User: How can a nanobody grip a largely helical surface where a few hydrophobic side chains lie among amides and charges of both signs? The target is a P27 family phage terminase small subunit.

Target sequence: MGYKLTKDEVQKQKQLKEDLTNELISQGKDKSYYFDLVNQYCEMFAICRALIADIKERGVSIAWANGEKQKGYKKNDSIAEFNKTNMQMLKILNELGLRGANIEVDNKNEVGSLL

Starting nanobody: QVQLVESGGGPVEAGGSLRLSCAASGRTEDIDLMAWFRQAPGKEREFLSVLILSSGTTSIADSVKGRFTMSRDPAKITVYLQMNGLKPEDTAVYYCAALDLSINFDGLDESSYADWGQGTQVTVSS

The two are predicted to dock like this:
């Protein structure tokens, strides 16, 4: 069972989808390609929340051990995956032609605050 | 449960106008988009127009752009389709549909719309 969005996060995801859809329609970009990109963007929002939750739970450095005598730390893989997912979300906004638009697409995620 | 009821159809002469209405009732809080489709005899349903209920923002299919306009009554969950310059090829059953953005969607695709009215017949005579 993977991470489930909180009630507040579900509401934010729906509001984001509505805002993006409204902007696309107002710009005359009401095409299946653009609706699919909005769907993908909102799915990636959920992925980012799941990755942030894992980072908060396990931290940015994860302890490992090789027997009793070797211990160390490695980076939480979720950090790299969050960065990749966030970059794809920005590419989607660029493909939508909405970067710098009137939509308040707030991507100040909690991980952004941590980094 | 959402109920959609279309009205305003009927016979009209070519070049004439009609205004269709669609009233939504029931659990309307889940409706984000409303749309008009039509289906001529023996043909697939055709997307005509979509409206975002919260903003009134609309889009019209290219095939009817300039002749059809979609609008809403913000005081009620009611949308309209104003049809001008009607042609015999506009003869069809006109359907109202509603969509919830909480799942993946395509606003142009009939399969994305969960709730449908019974339809209202528009017949345009030559």
């Amino acid at each position: 069972m993977g991470y489930k969005l909180t009630k507040d996060e579900v509401q934010k995801q729906k509001q984001l989808k509505e805002d993006l859809t409204n902007e696309l329609i107002s710009q005359g970009k009401d095409k299946s390609y653009y609706f699919d990109l909005v769907n993908q963007y909102c799915e990636m929002f959920a992925i980012c929340r799941a990755l942030i939750a894992d980072i908060k739970e396990r931290g940015v450095s994860i302890a490992w051990a090789n027997g009793e005598k070797q211990k160390g730390y490695k980076k939480n893989d979720s950090i790299a995956e969050f960065n990749k997912t966030n970059m794809q979300m920005l590419k989607i906004l660029n493909e939508l032609g909405l970067r710098g638009a009137n939509i308040e697409v707030d991507n100040k995620n909690e991980v952004g605050s941590l980094l | 449960q959402v109920q959609l009821v279309e009205s305003g159809g009927g016979p009209v002469e070519a070049g004439g106008s009609l205004r269709l209405s669609c009233a939504a009732s029931g659990r309307t809080e889940d409706i984000d988009l409303m749309a008009w489709f039509r289906q001529a005899p023996g043909k697939e349903r055709e997307f005509l127009s979509v409206l975002i209920l919260s903003s009134g923002t609309t889009s019209i299919a290219d095939s009817v752009k300039g002749r059809f306009t979609m609008s809403r009554d913000p005081a009620k969950i009611t949308v309209y389709l104003q049809m001008n310059g009607l042609k015999p090829e506009d003869t069809a059953v006109y359907y109202c549909a509603a969509l919830d953005l909480s799942i993946n969607f395509d606003g142009l695709d009939e399969s994305s719309y969960a709730d449908w009215g019974q339809g209202t017949q528009v017949t345009v005579s030559s």

Model: It has to cover the nonpolar patches while giving nearby polar groups suitable partners. At the start, CDR2 lies against target T21, N22 and I25, CDR3 reaches target K17, F35 and N39, and two binder aspartates pair with target K14. Numbering is sequential along each chain. The structures are computed, and each mutation's effect is inferred from a prediction model's rating of the interface, not measured.

User: What does F105N do in CDR3?

Model: It is predicted to be harmful. Binder F105 rests against target K17, T21, F35 and N39, with a backbone hydrogen bond to N39. Asparagine is smaller and polar, so it probably cannot fill that space, although this design has no reliable pose to confirm it.

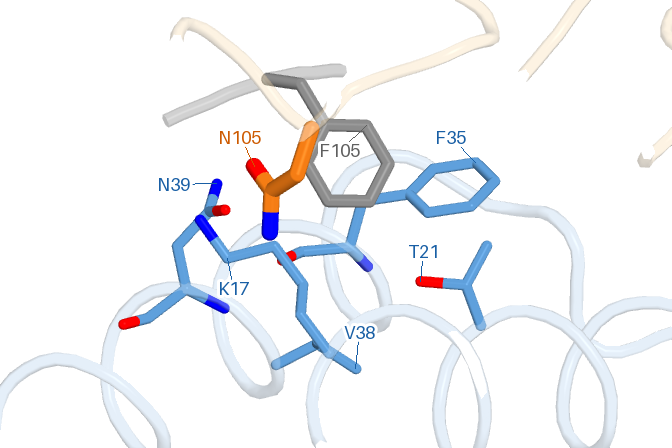
F105N is overlaid on the earlier pose near target K17, T21, F35 and N39, with the old side chain gray, the new one orange and target residues blue. Dashes in these pictures mark polar contacts in a single prediction; the discussion ignores those that don't recur across predictions.

User: And proline there, F105P?

Model: That design is far inferior by the score, and its placement is uncertain. Proline removes the aromatic ring and also constrains the backbone, which may disturb the hydrogen bond to target N39.

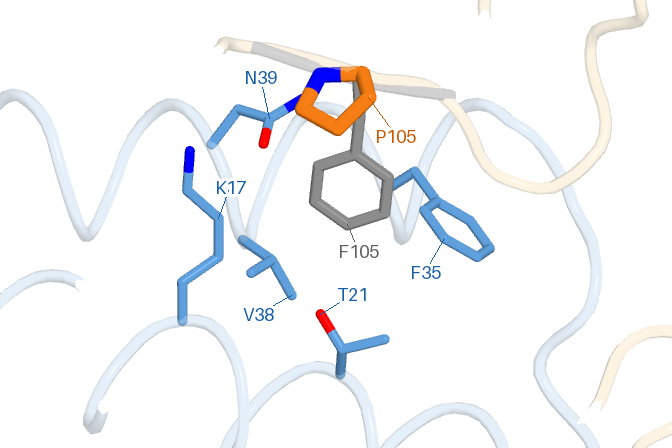
F105P is shown with target K17, T21, F35, V38 and N39.

User: What about N104E, next door?

Model: The prediction is that it does great harm. Binder N104 lies against target N39, with target E43 nearby. An added negative charge might be repelled there, but the glutamate's contacts cannot be established.

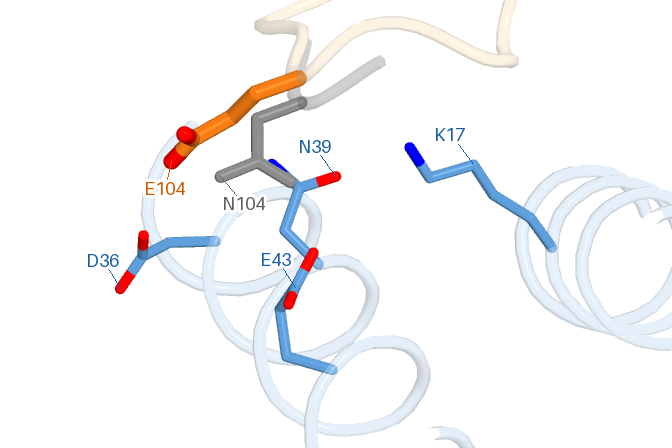
N104E appears with target K17, D36, N39 and E43.

User: How does I52D/L101Q/D106S fare?

Model: By the score, it is far inferior. In the incumbent, I52 of CDR2 covers target T21, N22 and I25, while in CDR3, L101 leans on target K17 and E18 and D106 hydrogen-bonds to target S32. Making two hydrophobic contacts polar could be costly, but with no dependable pose and simultaneous changes, none can be singled out.

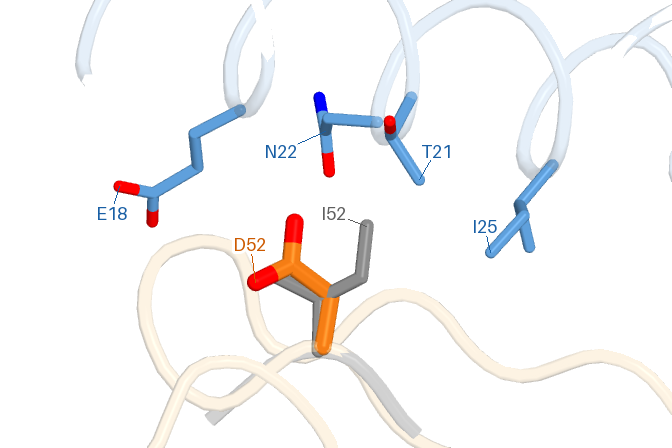
I52D is superimposed on the earlier pose beside target E18, T21, N22 and I25.

User: What happens with D100E/S102T/D106L, all in CDR3?

Model: Together they are predicted to be very harmful. Binder D100 forms a salt bridge with target K14, S102 grazes target K17, and D106 bonds to target S32. Glutamate lengthens the charged arm, threonine adds a branch, and leucine's side chain cannot hydrogen-bond. The modelled complex is too uncertain to say which matters.

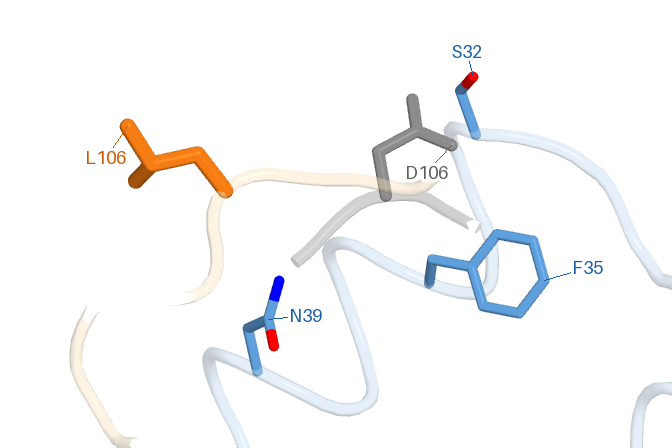
D106L is placed on the earlier pose with target S32, F35 and N39.

User: What about D100R alone?

Model: It comes out far inferior by the score. Arginine puts a positive charge where aspartate pairs with target K14, plausibly turning attraction into repulsion. That inference rests on the old contact, since no trustworthy new pose emerges.

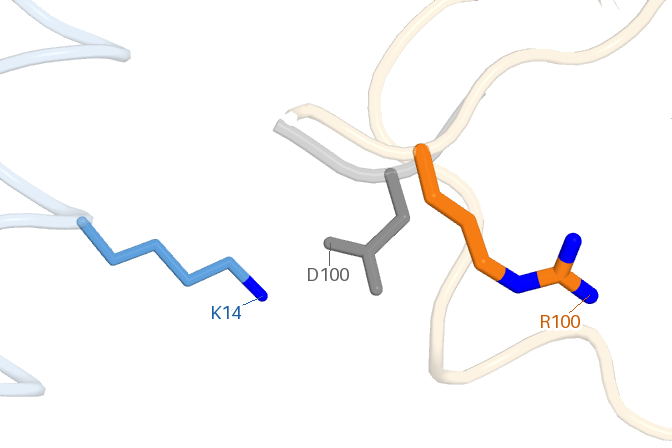
D100R is shown beside target K14.

User: And S102E/F105E/D106F?

Model: This combination is predicted to be harmful, and its docking is unresolved. It adds an acid near target K17, swaps the ring against target F35 for another acid, and removes the partner of target S32. A phenylalanine one position along does not rescue the design.

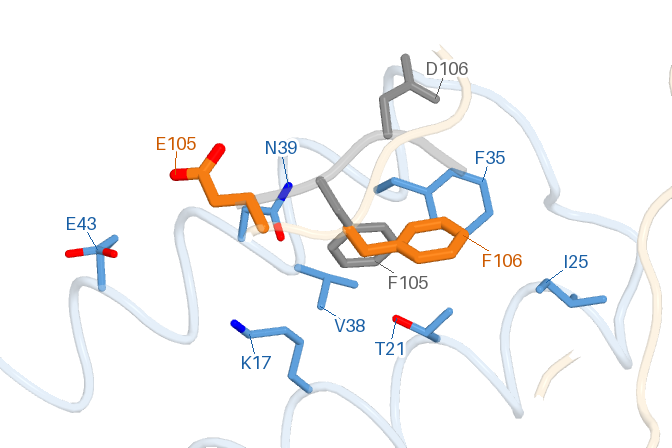
F105E and D106F are drawn with target residues including T21, F35, V38 and N39.

User: How about L101H/S102D/L108I?

Model: The score makes it far inferior. Binder L101 contacts target K17 and E18, and L108, later in CDR3, contacts target K31 and F35. The design makes positions 101 and 102 more polar and shifts the branching at 108. Without a credible pose, the cause stays open.

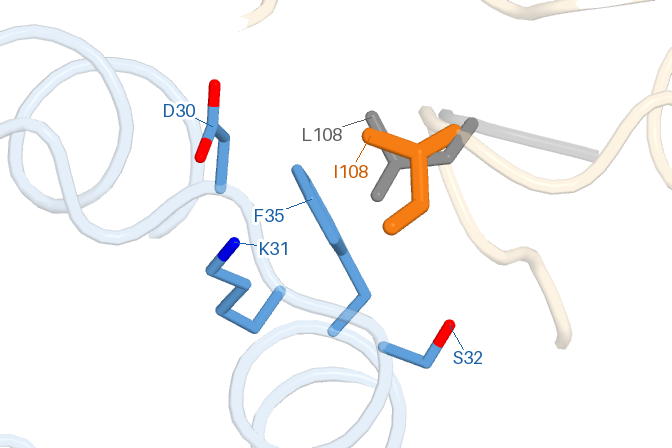
L108I appears with target D30, K31, S32 and F35.

User: What does I52K/D100G/L108A do?

Model: It is predicted to be very harmful, so the starting design remains the incumbent. It brings a charge toward target I25, removes an acid paired with target K14, and shortens the side chain against target K31 and F35. Each could hurt, though the new arrangement cannot be modelled with confidence.

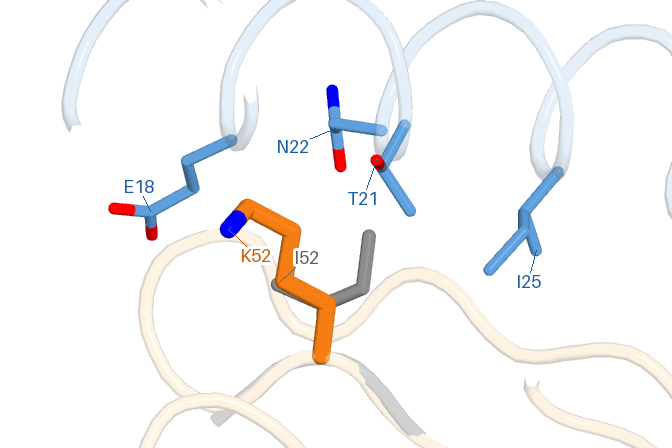
I52K is laid over the earlier pose near target E18, T21, N22 and I25.

User: And I52L by itself?

Model: That is superior by the score and becomes the incumbent. Isoleucine touches target T21, N22 and I25, whereas leucine keeps only N22, so the contacts do not explain the gain. The side chain keeps its size and hydrophobicity, and its different branching may simply suit CDR2.

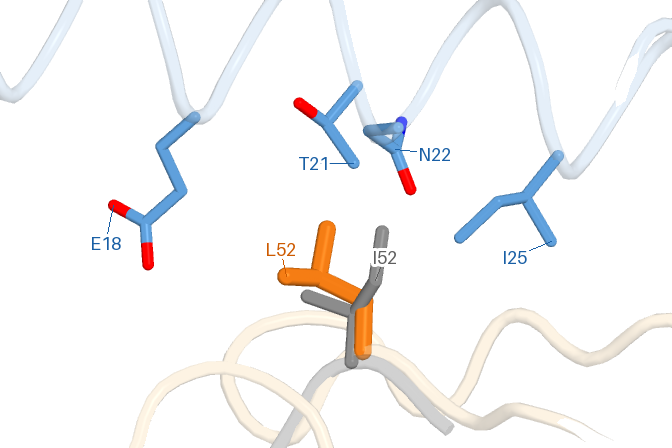
I52L is shown with target E18, T21, N22 and I25.

User: What about D32N in CDR1?

Model: The mutation is predicted to be harmful and is dropped. Binder D32 forms a salt bridge with target K14 but also sits near the like charge of target E18. Neutral asparagine only brushes both, which suggests that the attraction is worth more than relief from the repulsion.

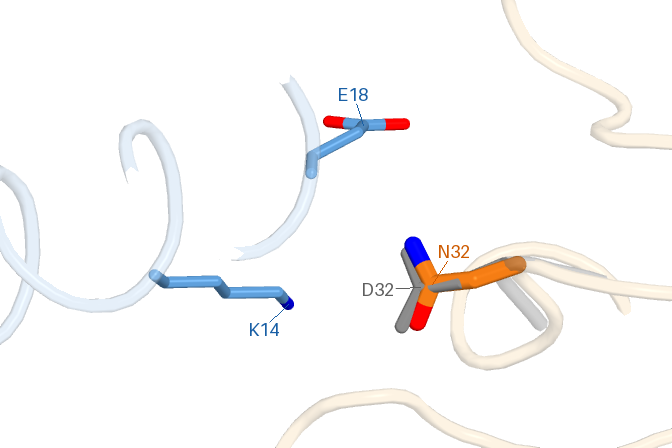
D32N is drawn with target K14 and E18.

User: How does I103R fare in CDR3?

Model: It is predicted to be helpful and is carried forward. Both residues make a backbone hydrogen bond to target K17, and arginine gains no new contact to account for the result. Perhaps a charged side chain suits a position that has little target surface to cover.

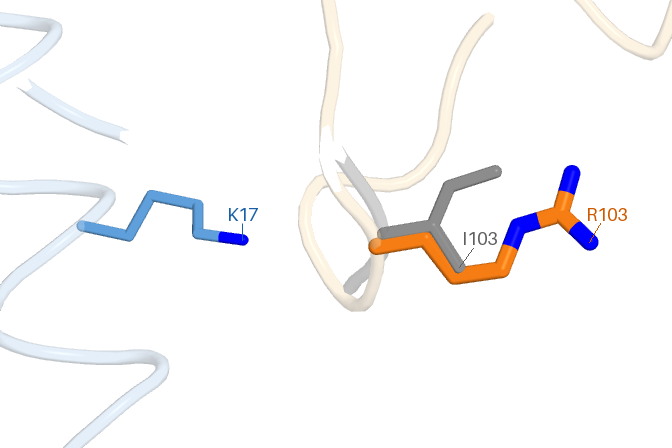
I103R appears beside target K17.

User: What does S55Y do in CDR2?

Model: This design is superior by the score and takes over as incumbent. Serine hydrogen-bonds to target N22. Tyrosine instead lies along target E18, D19 and N22 and hydrogen-bonds to D19, so a broad ring with a polar tip seems to suit this polar stretch of helix. Elsewhere, binder L52 gains contact with target T21, and binder N104 gains a hydrogen bond to target E43.

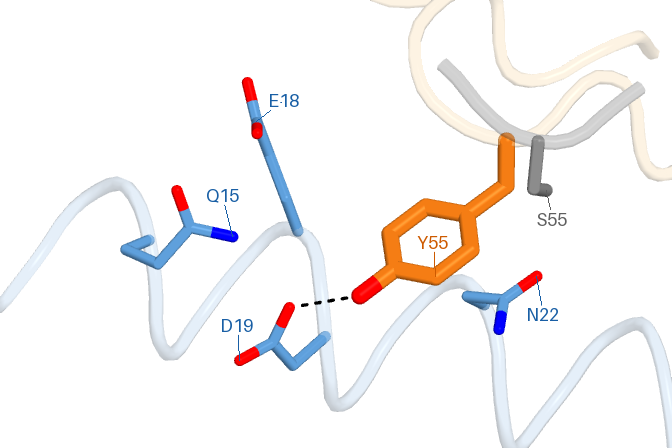
S55Y is shown with target Q15, E18, D19 and N22.

User: And L101G?

Model: It is inferior by the score, so leucine stays. Binder L101 rests on target K17 and E18 and makes a backbone hydrogen bond to K17, while glycine scarcely reaches K17. The side chain may therefore help hold the backbone in place. The bond from binder N104 to target E43 also goes, and new packing by binder S54, D106 and L108 apparently does not compensate.

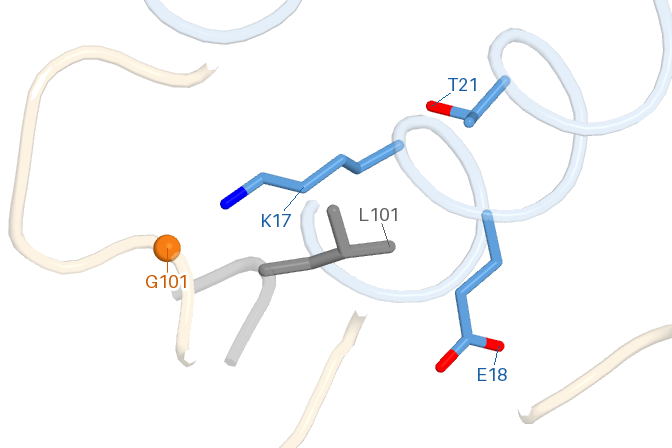
L101G is drawn with target K17, E18 and T21.

User: What happens with L33A/T57R/G107L, one mutation in each CDR?

Model: The set is predicted to be helpful, and all three join the incumbent. Binder R57 keeps threonine's hydrogen bond to target N22 and adds packing along N22, I25 and S26. Binder L107 covers target T21 and F35, where glycine hardly meets F35, and A33 gives up leucine's faint touch on target T21.

Binder L52 and S59 also gain contact with target I25, and F105 with target V38, while L108 leaves target F35 and N104 loses its bond to target E43. Fuller coverage of the nonpolar patch is a plausible reason for the gain, but no single mutation can take the credit.

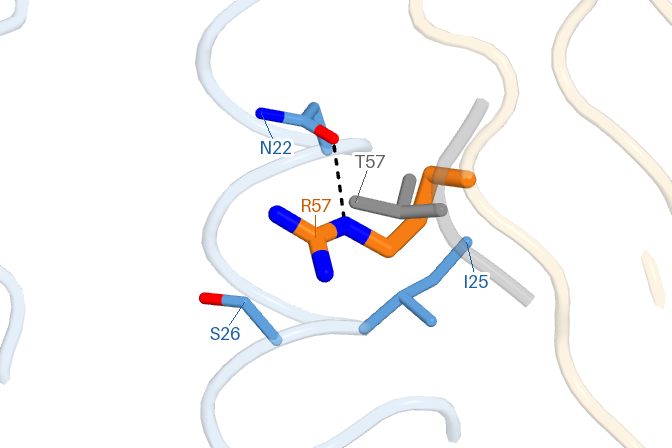
T57R appears with target N22, I25 and S26.

User: How about L101I?

Model: It is predicted to be harmless but no real improvement, so the incumbent keeps L101. Isoleucine retains the backbone hydrogen bond to target K17 and spreads its packing from target E18 to K14, K17 and T21 as well. Either bulky aliphatic residue seems to serve, and extra contacts need not make a better design.

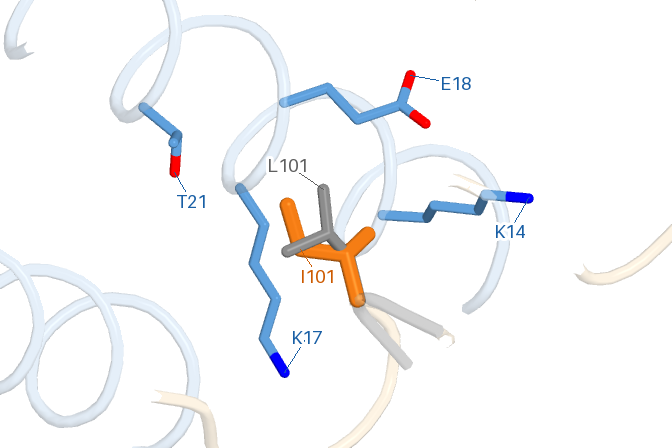
L101I is shown with target K14, K17, E18 and T21.

User: Which design is best overall?

Model: The one carrying L33A/I52L/S55Y/T57R/I103R/G107L. It is far superior to the start by the score, and its interface is predicted with confidence.

Final sequence: QVQLVESGGGPVEAGGSLRLSCAASGRTEDIDAMAWFRQAPGKEREFLSVLLLSYGRTSIADSVKGRFTMSRDPAKITVYLQMNGLKPEDTAVYYCAALDLSRNFDLLDESSYADWGQGTQVTVSS

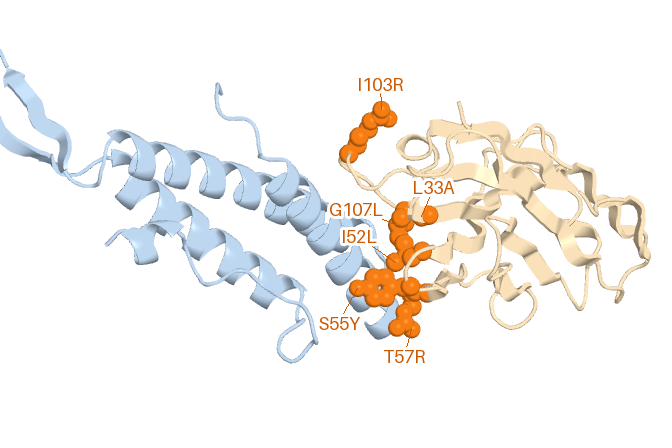
The whole final complex shows the target in pale blue and the binder in pale orange, with side chains that differ from the start as orange spheres.

User: So what does this target want from a binder?

Model: The predictions favor hydrophobic cover over target T21, I25, F35 and V38, supplied by the binder's aromatic F105 and aliphatic L52 and L107. They also favor leucine or isoleucine at binder position 101, where the backbone of residues 101 to 103 hydrogen-bonds to target K17.

Around that center, the favored design sets the acid D32 against target K14 and uses side chains that both pack and hydrogen-bond: Y55 at target D19, R57 at target N22 and D106 at target S32. Arginine is preferred to isoleucine at binder position 103. Support for R57, D106 and L107 comes only from their contacts and from combined mutations.

In the binder, the predictions argue against asparagine or proline at 105, glutamate at 104, glycine at 101, neutralizing D32 and reversing the charge of D100.